Side-chain variants of a nanobody designed against a DUF4286 domain-containing protein

The binder covers a mostly helical surface of a DUF4286 domain-containing protein from the Microgenomates group, where aromatic and aliphatic side chains lie among glutamates and lysines. All structures, and all verdicts on whether an edit helps or harms binding, are computed rather than measured.

Target sequence: MKVLQWSMTIPNNKEQAFIKWFDEFAGPTLEGFGAKKHELHKVEDKQIIGRQTLEKNRFIERVYFEDSFNLPDYFTNVKNNSEAHKLSQSYEEIFGATDIELRILVSP

Starting nanobody sequence: QVQLVETGGGLVQPGGSLRLSCTASGFTSGFIILRWVRQAPGKGLEWLSGIIVDSGVTTYADSVKGRFTISRDNAKNTLYLQMNSLQPDDTAVYFCAALVFSRNRARGTLTIFDYWGQGTQVTVSS

The predicted pose of the binder on its target:
Amino acid sequence: MKVLQWSMTIPNNKEQAFIKWFDEFAGPTLEGFGAKKHELHKVEDKQIIGRQTLEKNRFIERVYFEDSFNLPDYFTNVKNNSEAHKLSQSYEEIFGATDIELRILVSP
Amino acid sequence: QVQLVETGGGLVQPGGSLRLSCTASGFTSGFIILRWVRQAPGKGLEWLSGIIVDSGVTTYADSVKGRFTISRDNAKNTLYLQMNSLQPDDTAVYFCAALVFSRNRARGTLTIFDYWGQGTQVTVSS
């Protein structure tokens, strides 16, 4: 599996609306671009091991692809897709997402 | 048919106030986000504020926090932008826009619609 892992901070007062929107609309839209599944997780604020973080209301989104999937072609297609652009704008403009990071996870 | 019509633009002096209105009609169903966006002369689009219709959750750009207030009158299907402490660099065309996430259950499809009004001019000058 190849995994796109997005992480972001969502303001507490927008959290419930964000989760509902992601589950009903954003996640299913991402699967329409070729993903096998999507997940949304809220990170517990307390650090169990490692340096204490001050980050609160951190969310992790994971989007899963088959190992044979061409991620460069995916990024090109998404960049040129108006629906993907509108989706991306909503994270920041409507739900107040900040500190947005993207990692690609691959099987060792 | 979705229609967005802005009114309330005009000329105001620096430090003045203005209230923009947007009549928003023709929505059937979906997750609806109403927004105010502006375009100053020679510049790109700048998002200002948004409101989620069903929850009432609002969001503001840092550039307008504390000066602008978005609100909605559900009975009149009207979106408002109250603008206070206006300065010359607030001069722009102001647009009402709607982002609608919709599901067609008969076809099993998700569609994202982005509707825009024609814009209303706001000019801040002495």

Numbering is sequential along each chain, not by an antibody scheme. Every edit is in the binder, and each variant is compared with the parent sequence, the best design up to that point.

At the start, binder Phe31 in CDR1 and Phe101 in CDR3 both rest on target Trp21 and Phe25. Binder Ile33, Ile52 and Thr59 gather around target Ile94, while binder Leu99, Ile112 and Asp114 meet target Lys86.

Leu110Thr + Thr111Ser, in CDR3, gives a predicted gain and becomes the parent sequence. Binder Leu110 lies against target Phe25 and Pro28, whereas threonine keeps the Pro28 contact and hydrogen-bonds to target Thr29. Residue 111 only grazes target Glu83 in either form. A small polar side chain plausibly suits the neighbourhood of Thr29, although the two edits are not separated.

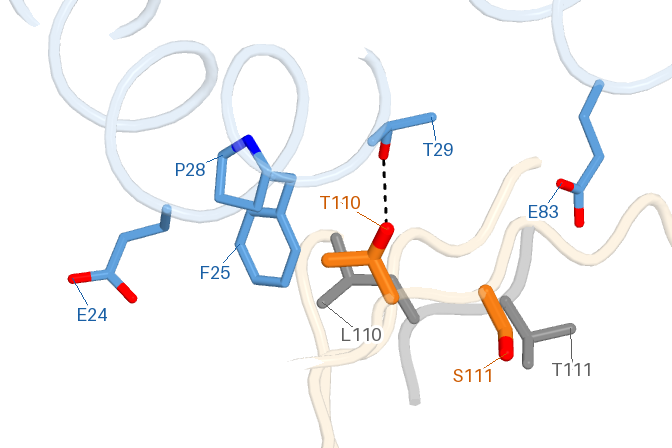
Leu110Thr + Thr111Ser near target Phe25, Pro28, Thr29 and Glu83, with old side chains in gray, new ones in orange and target residues in blue. Here and below, any dashes link polar atoms that lie close in one sampled model; some don't hold up in repeat predictions, and the text doesn't count them.

Val57Asp + Ile112Val is inferior by the score. In CDR2, Val57 leans on target Lys14, which aspartate hardly reaches despite its complementary charge. In CDR3, the shorter Val112 still meets target Glu83 and Lys86 but loses target Leu87 and the backbone hydrogen bond to Glu83. New contacts elsewhere, including one between binder Phe101 and Leu87, apparently do not compensate.

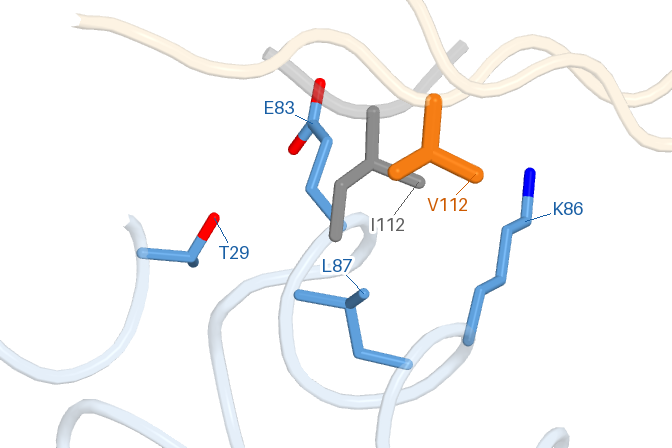
Ile112Val beside target Glu83, Lys86 and Leu87.

Val57Thr + Arg105Asp brings a large predicted loss. The variant cannot be placed reliably on the target, so only the parent's contacts offer clues. Threonine adds a hydroxyl where valine touches target Lys14. Arg105 in CDR3 has no stable partner, but reversing its charge may be unfavorable near a surface rich in glutamate.

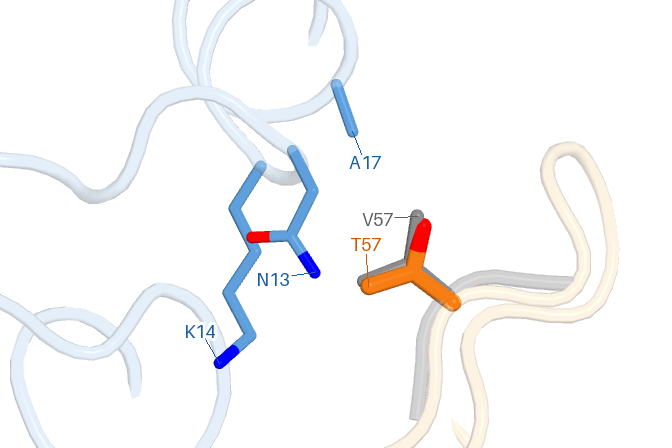
Val57Thr beside target Asn13, Lys14 and Ala17.

Phe31Trp + Thr59Leu is far inferior by the score, and its binding mode is uncertain. Binder Phe31 fits against target Trp21, Phe25 and Phe95, where an indole may be too bulky. Thr59 in CDR2 contacts target Lys14, Glu93 and Ile94 and hydrogen-bonds to the Glu93 backbone, which a leucine side chain cannot do.

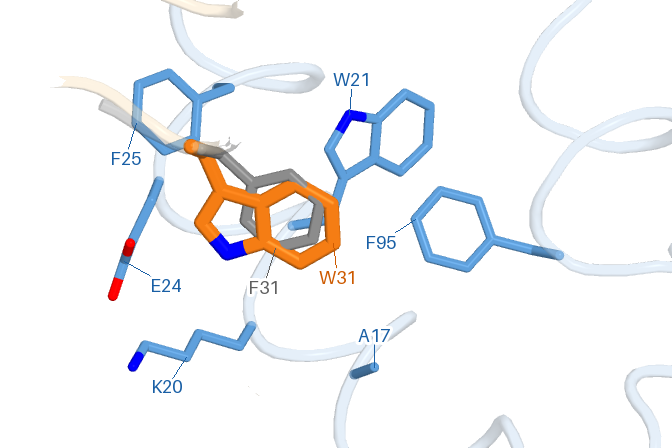
Phe31Trp among target Trp21, Phe25 and Phe95.

A predicted loss follows Thr58Trp + Arg105His. Thr58 in CDR2 only brushes target Lys14, and neither new side chain finds a lasting contact. The effect may be indirect, since the salt bridge from binder Asp54 to target Lys20 and the hydrogen bond from binder Thr110 to target Thr29 both disappear.

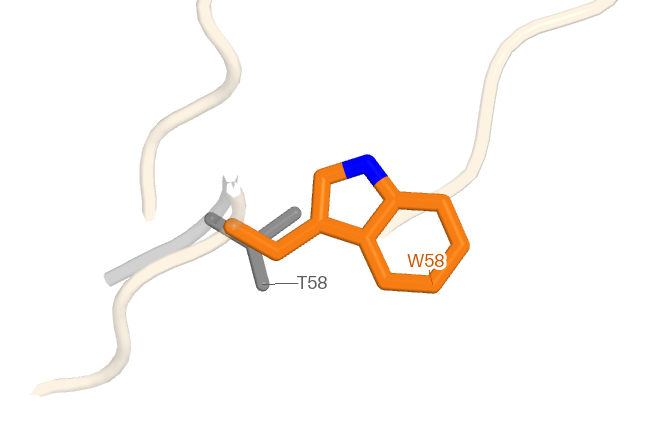
Thr58Trp, with no target residue near enough to be drawn.

Phe101Arg + Arg103Tyr, in CDR3, produces a large predicted loss and no dependable model of the complex. In the parent, Phe101 covers target Trp21 and Phe25, and Arg103 lies along target Phe25 and Pro28. Burying a charge at 101 is probably costly, while tyrosine at 103 replaces a flexible cation with a rigid ring.

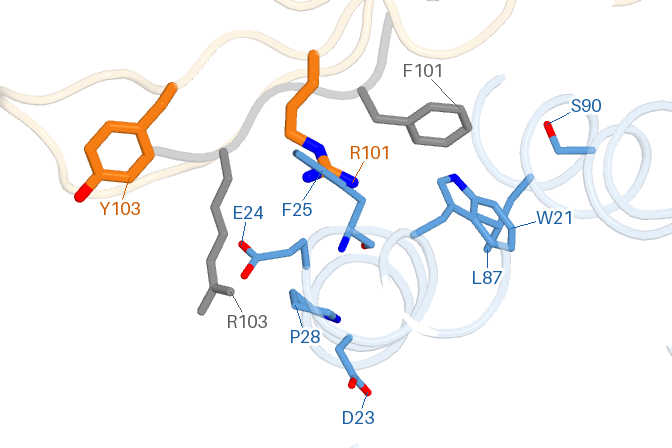
Phe101Arg + Arg103Tyr laid onto the parent's pose, near target Trp21, Phe25 and Pro28.

By the score, Arg103Gly + Ile112Val is far inferior. No clear placement emerges. Glycine removes the side chain that covers target Phe25 and Pro28 and may loosen CDR3, and valine shortens the one that reaches target Leu87. The loop probably loses support at two points at once.

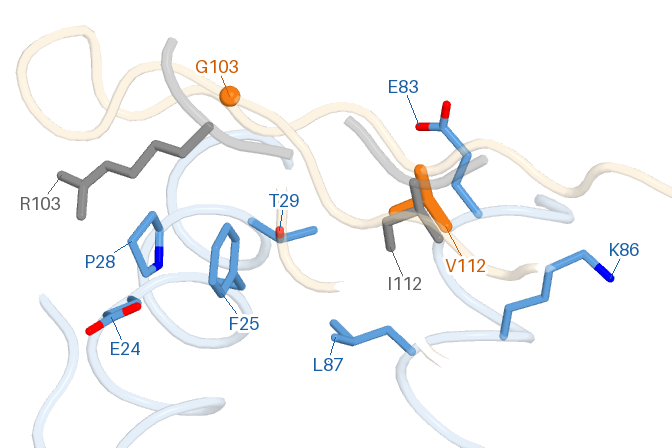
Arg103Gly + Ile112Val with target Phe25, Pro28, Glu83, Lys86 and Leu87.

Phe31Met + Phe113Thr is superior by the score, and both edits are carried forward. Met31 retains target Trp21 and Phe25 but, in this model, not Phe95. Residue 113 in CDR3 has no persistent target contact before or after. Elsewhere, binder Phe101 gains target Ile94, and binder Arg103 hydrogen-bonds to the backbone of target Glu24. Flexible, nonpolar methionine may let its neighbours settle against the aromatic patch, though the edit at 113 could also reshape CDR3.

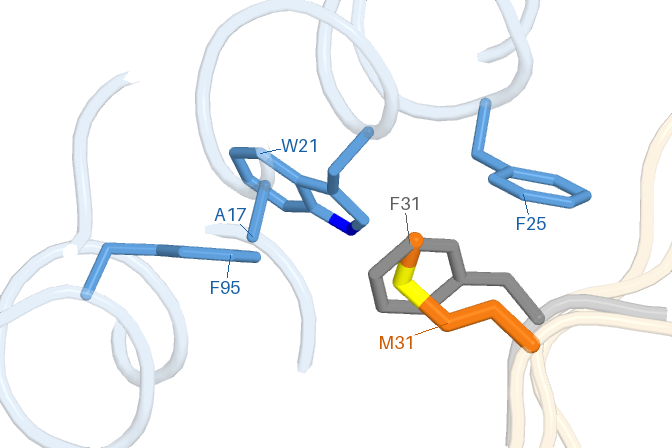
Phe31Met beside target Ala17, Trp21, Phe25 and Phe95.

Met31Phe + Thr110Leu, which restores two starting residues, shows a large predicted loss. Phe31 regains target Phe95, and Leu110 touches target Phe25, Pro28 and Thr29 without the hydrogen bond. Binder Asp114 gains a salt bridge to target Lys86, but binder Phe101, Arg103 and Ile112 lose their respective contacts with target Ile94, Pro28 and Lys86. The bulkier pair seems to add local contact at the expense of the rest of CDR3.

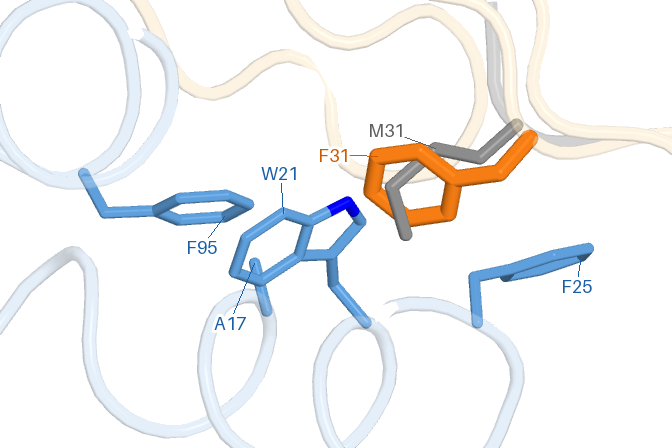
Met31Phe beside target Trp21, Phe25 and Phe95.

Ile52Asn + Thr58Tyr, in CDR2, is far inferior by the score. Ile52 sits against target Ile94 and Phe95, whereas asparagine leaves both and merely skims target Ala17. Tyr58, like threonine, scarcely meets target Lys14, and binder Arg103 loses its hydrogen bond to target Glu24. Lost hydrophobic packing at 52 is a likely contributor, but it is not tested alone.

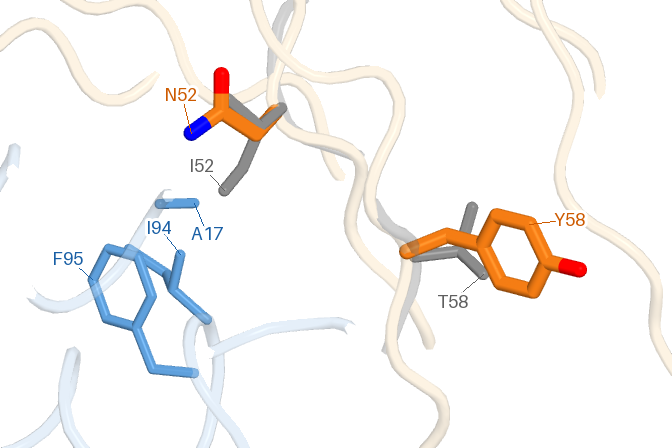
Ile52Asn + Thr58Tyr with target Ala17, Ile94 and Phe95.

For Ser102Val + Arg103Pro, the predicted loss is large and the complex is poorly defined. Ser102 in CDR3 has only a glancing contact with target Phe25, while Arg103 engages target Phe25, Pro28 and the Glu24 backbone. Proline lacks arginine's reach and hydrogen-bond donors, and next to a branched valine it may distort the loop.

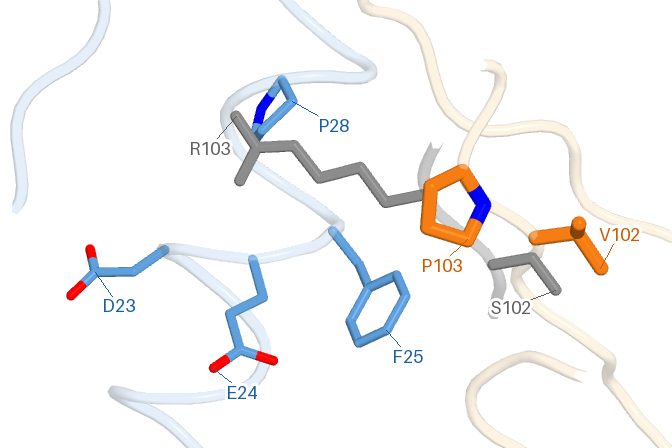
Ser102Val + Arg103Pro near target Glu24, Phe25 and Pro28.

Ile52Glu + Ile112Val leads to a large predicted loss, with no trustworthy placement. In the parent's arrangement, glutamate would press a carboxylate against nonpolar target Ile94 and Phe95, and valine would have less reach toward target Leu87. Either change could weaken hydrophobic packing.

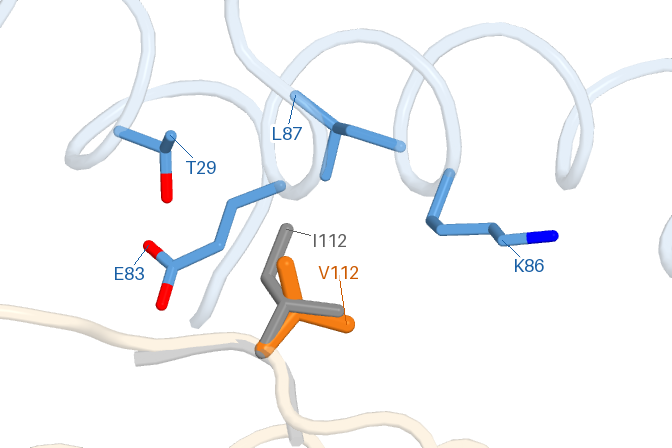
Ile112Val with target Thr29, Glu83, Lys86 and Leu87.

Val57Leu + Ser102Thr yields a predicted gain and becomes the parent sequence. Leu57 gives up valine's contact with target Lys14 and only brushes target Asn13 and Ala17, while residue 102 stays at the edge of target Phe25. Binder Ile52 also loses target Phe95, and binder Thr59 loses Lys14. The contacts do not explain this gain.

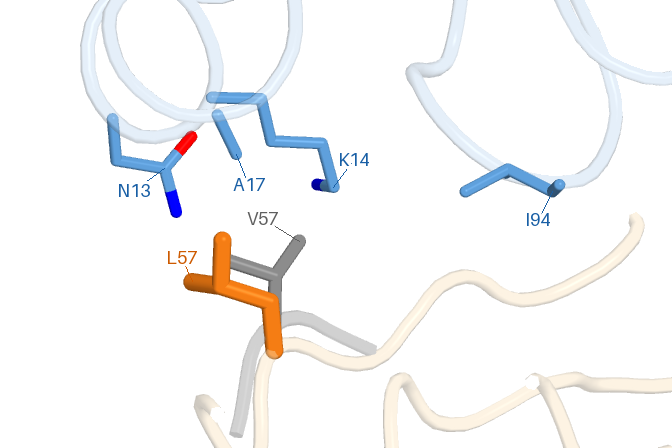
Val57Leu near target Asn13, Lys14, Ala17 and Ile94.

Phe101Ile + Arg103Ile is far inferior by the score and has no well-defined binding mode. In the parent, Phe101 spans target Trp21, Phe25 and Ile94, and Arg103 runs along target Glu24, Phe25 and Pro28. Isoleucine supplies neither the flat ring nor the hydrogen bond to the Glu24 backbone, suggesting that hydrophobicity alone is not enough for this pair.

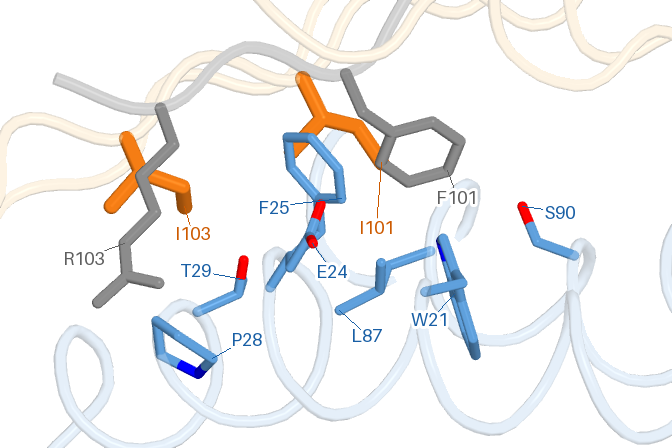
Phe101Ile + Arg103Ile with target Trp21, Glu24, Phe25 and Pro28.

Leu57Thr + Thr58Asn results in a predicted loss. Thr57 settles against target Lys14, but Asn58 lacks the backbone hydrogen bond to that lysine which Thr58 makes in the current parent. The hydrogen bond of binder Thr59 moves from the backbone of target Ile94 to that of Glu93, and binder Ile52 and Thr59 regain target Phe95 and Lys14, respectively. CDR2 appears to shift without benefiting from the added packing.

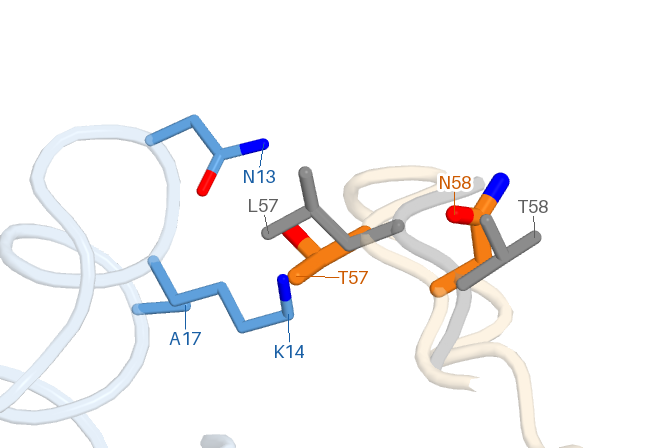
Leu57Thr + Thr58Asn beside target Asn13, Lys14 and Ala17.

With Thr110Tyr + Ile112Lys comes a large predicted loss, and the binder's position is unresolved. Tyrosine is probably too long to reproduce threonine's fit against target Pro28 and Thr29. Lysine at 112 might pair with target Glu83, but it would also bring a positive charge to where isoleucine contacts target Lys86 and Leu87.

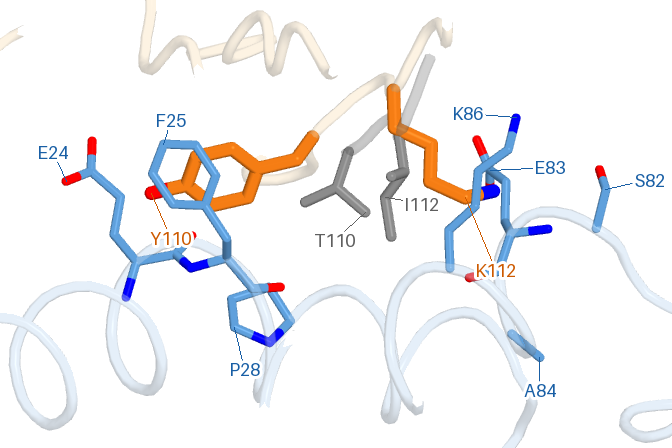
Thr110Tyr + Ile112Lys laid onto the parent's pose, near target Phe25, Pro28, Glu83 and Lys86.

Arg103Asp + Arg105Lys is far inferior by the score and cannot be modelled on the target with confidence. Lysine preserves the charge of Arg105, which only grazes target Glu24. Aspartate at 103 cannot donate arginine's hydrogen bond to the Glu24 backbone, offers less surface to target Phe25 and Pro28, and may be repelled by target Asp23 and Glu24.

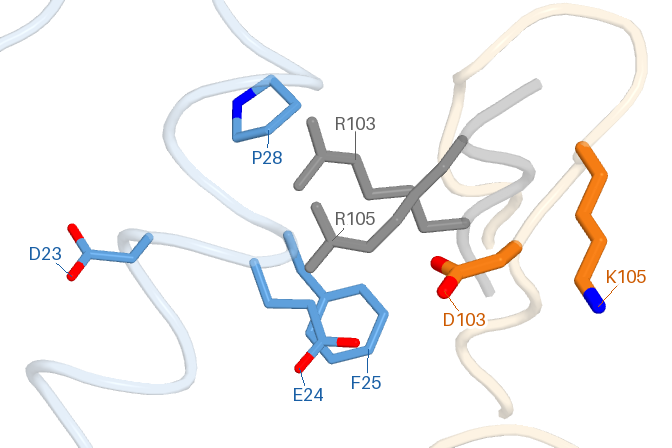
Arg103Asp + Arg105Lys laid onto the parent's pose, near target Asp23, Glu24, Phe25 and Pro28.

Met31Lys + Ile112Gln incurs a large predicted loss, again without a reliable complex. In this parent, Met31 contacts target Trp21, Phe25 and Phe95, and Ile112 contacts target Glu83, Lys86 and Leu87. Both edits put polar groups in place of packed nonpolar ones, probably at a cost in desolvation.

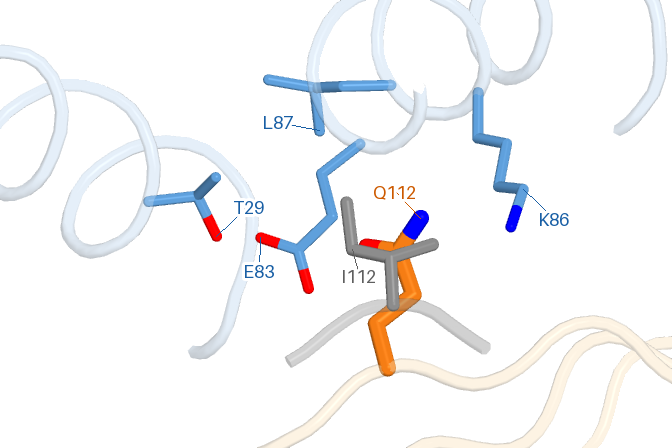
Ile112Gln laid onto the parent's pose, beside target Glu83, Lys86 and Leu87.

The best design overall carries Phe31Met + Val57Leu + Ser102Thr + Leu110Thr + Thr111Ser + Phe113Thr. It is far superior to the start by the score, and its interface is predicted with confidence.

Final sequence: QVQLVETGGGLVQPGGSLRLSCTASGFTSGMIILRWVRQAPGKGLEWLSGIIVDSGLTTYADSVKGRFTISRDNAKNTLYLQMNSLQPDDTAVYFCAALVFTRNRARGTTSITDYWGQGTQVTVSS

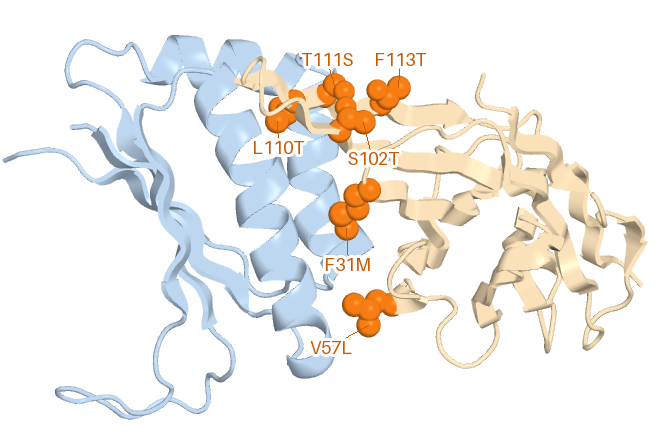
The whole final complex, with the target in pale blue, the binder in pale orange and the side chains that differ from the start as orange spheres.

The predictions favor a binder that covers target Trp21, Phe25, Ile94 and Phe95 with nonpolar side chains: flexible methionine at 31, an aromatic ring at 101, and isoleucines at 33 and 52. Around this core, they favor arginine at 103 to reach the backbone of target Glu24, threonine at 110 to hydrogen-bond to target Thr29, and isoleucine at 112 to span target Glu83, Lys86 and Leu87. Binder Thr58 and Thr59 add hydrogen bonds to target Lys14 and Ile94, while the preference for binder Leu57 with Thr102 has no evident basis in contacts. Because the edits come in pairs, each single-position preference is an inference. On that basis, the predictions argue against charged or polar groups at 31, 52, 101 and 112, extra bulk at 31, 58 and 110, a shorter side chain at 112, and replacement of the arginine at 103.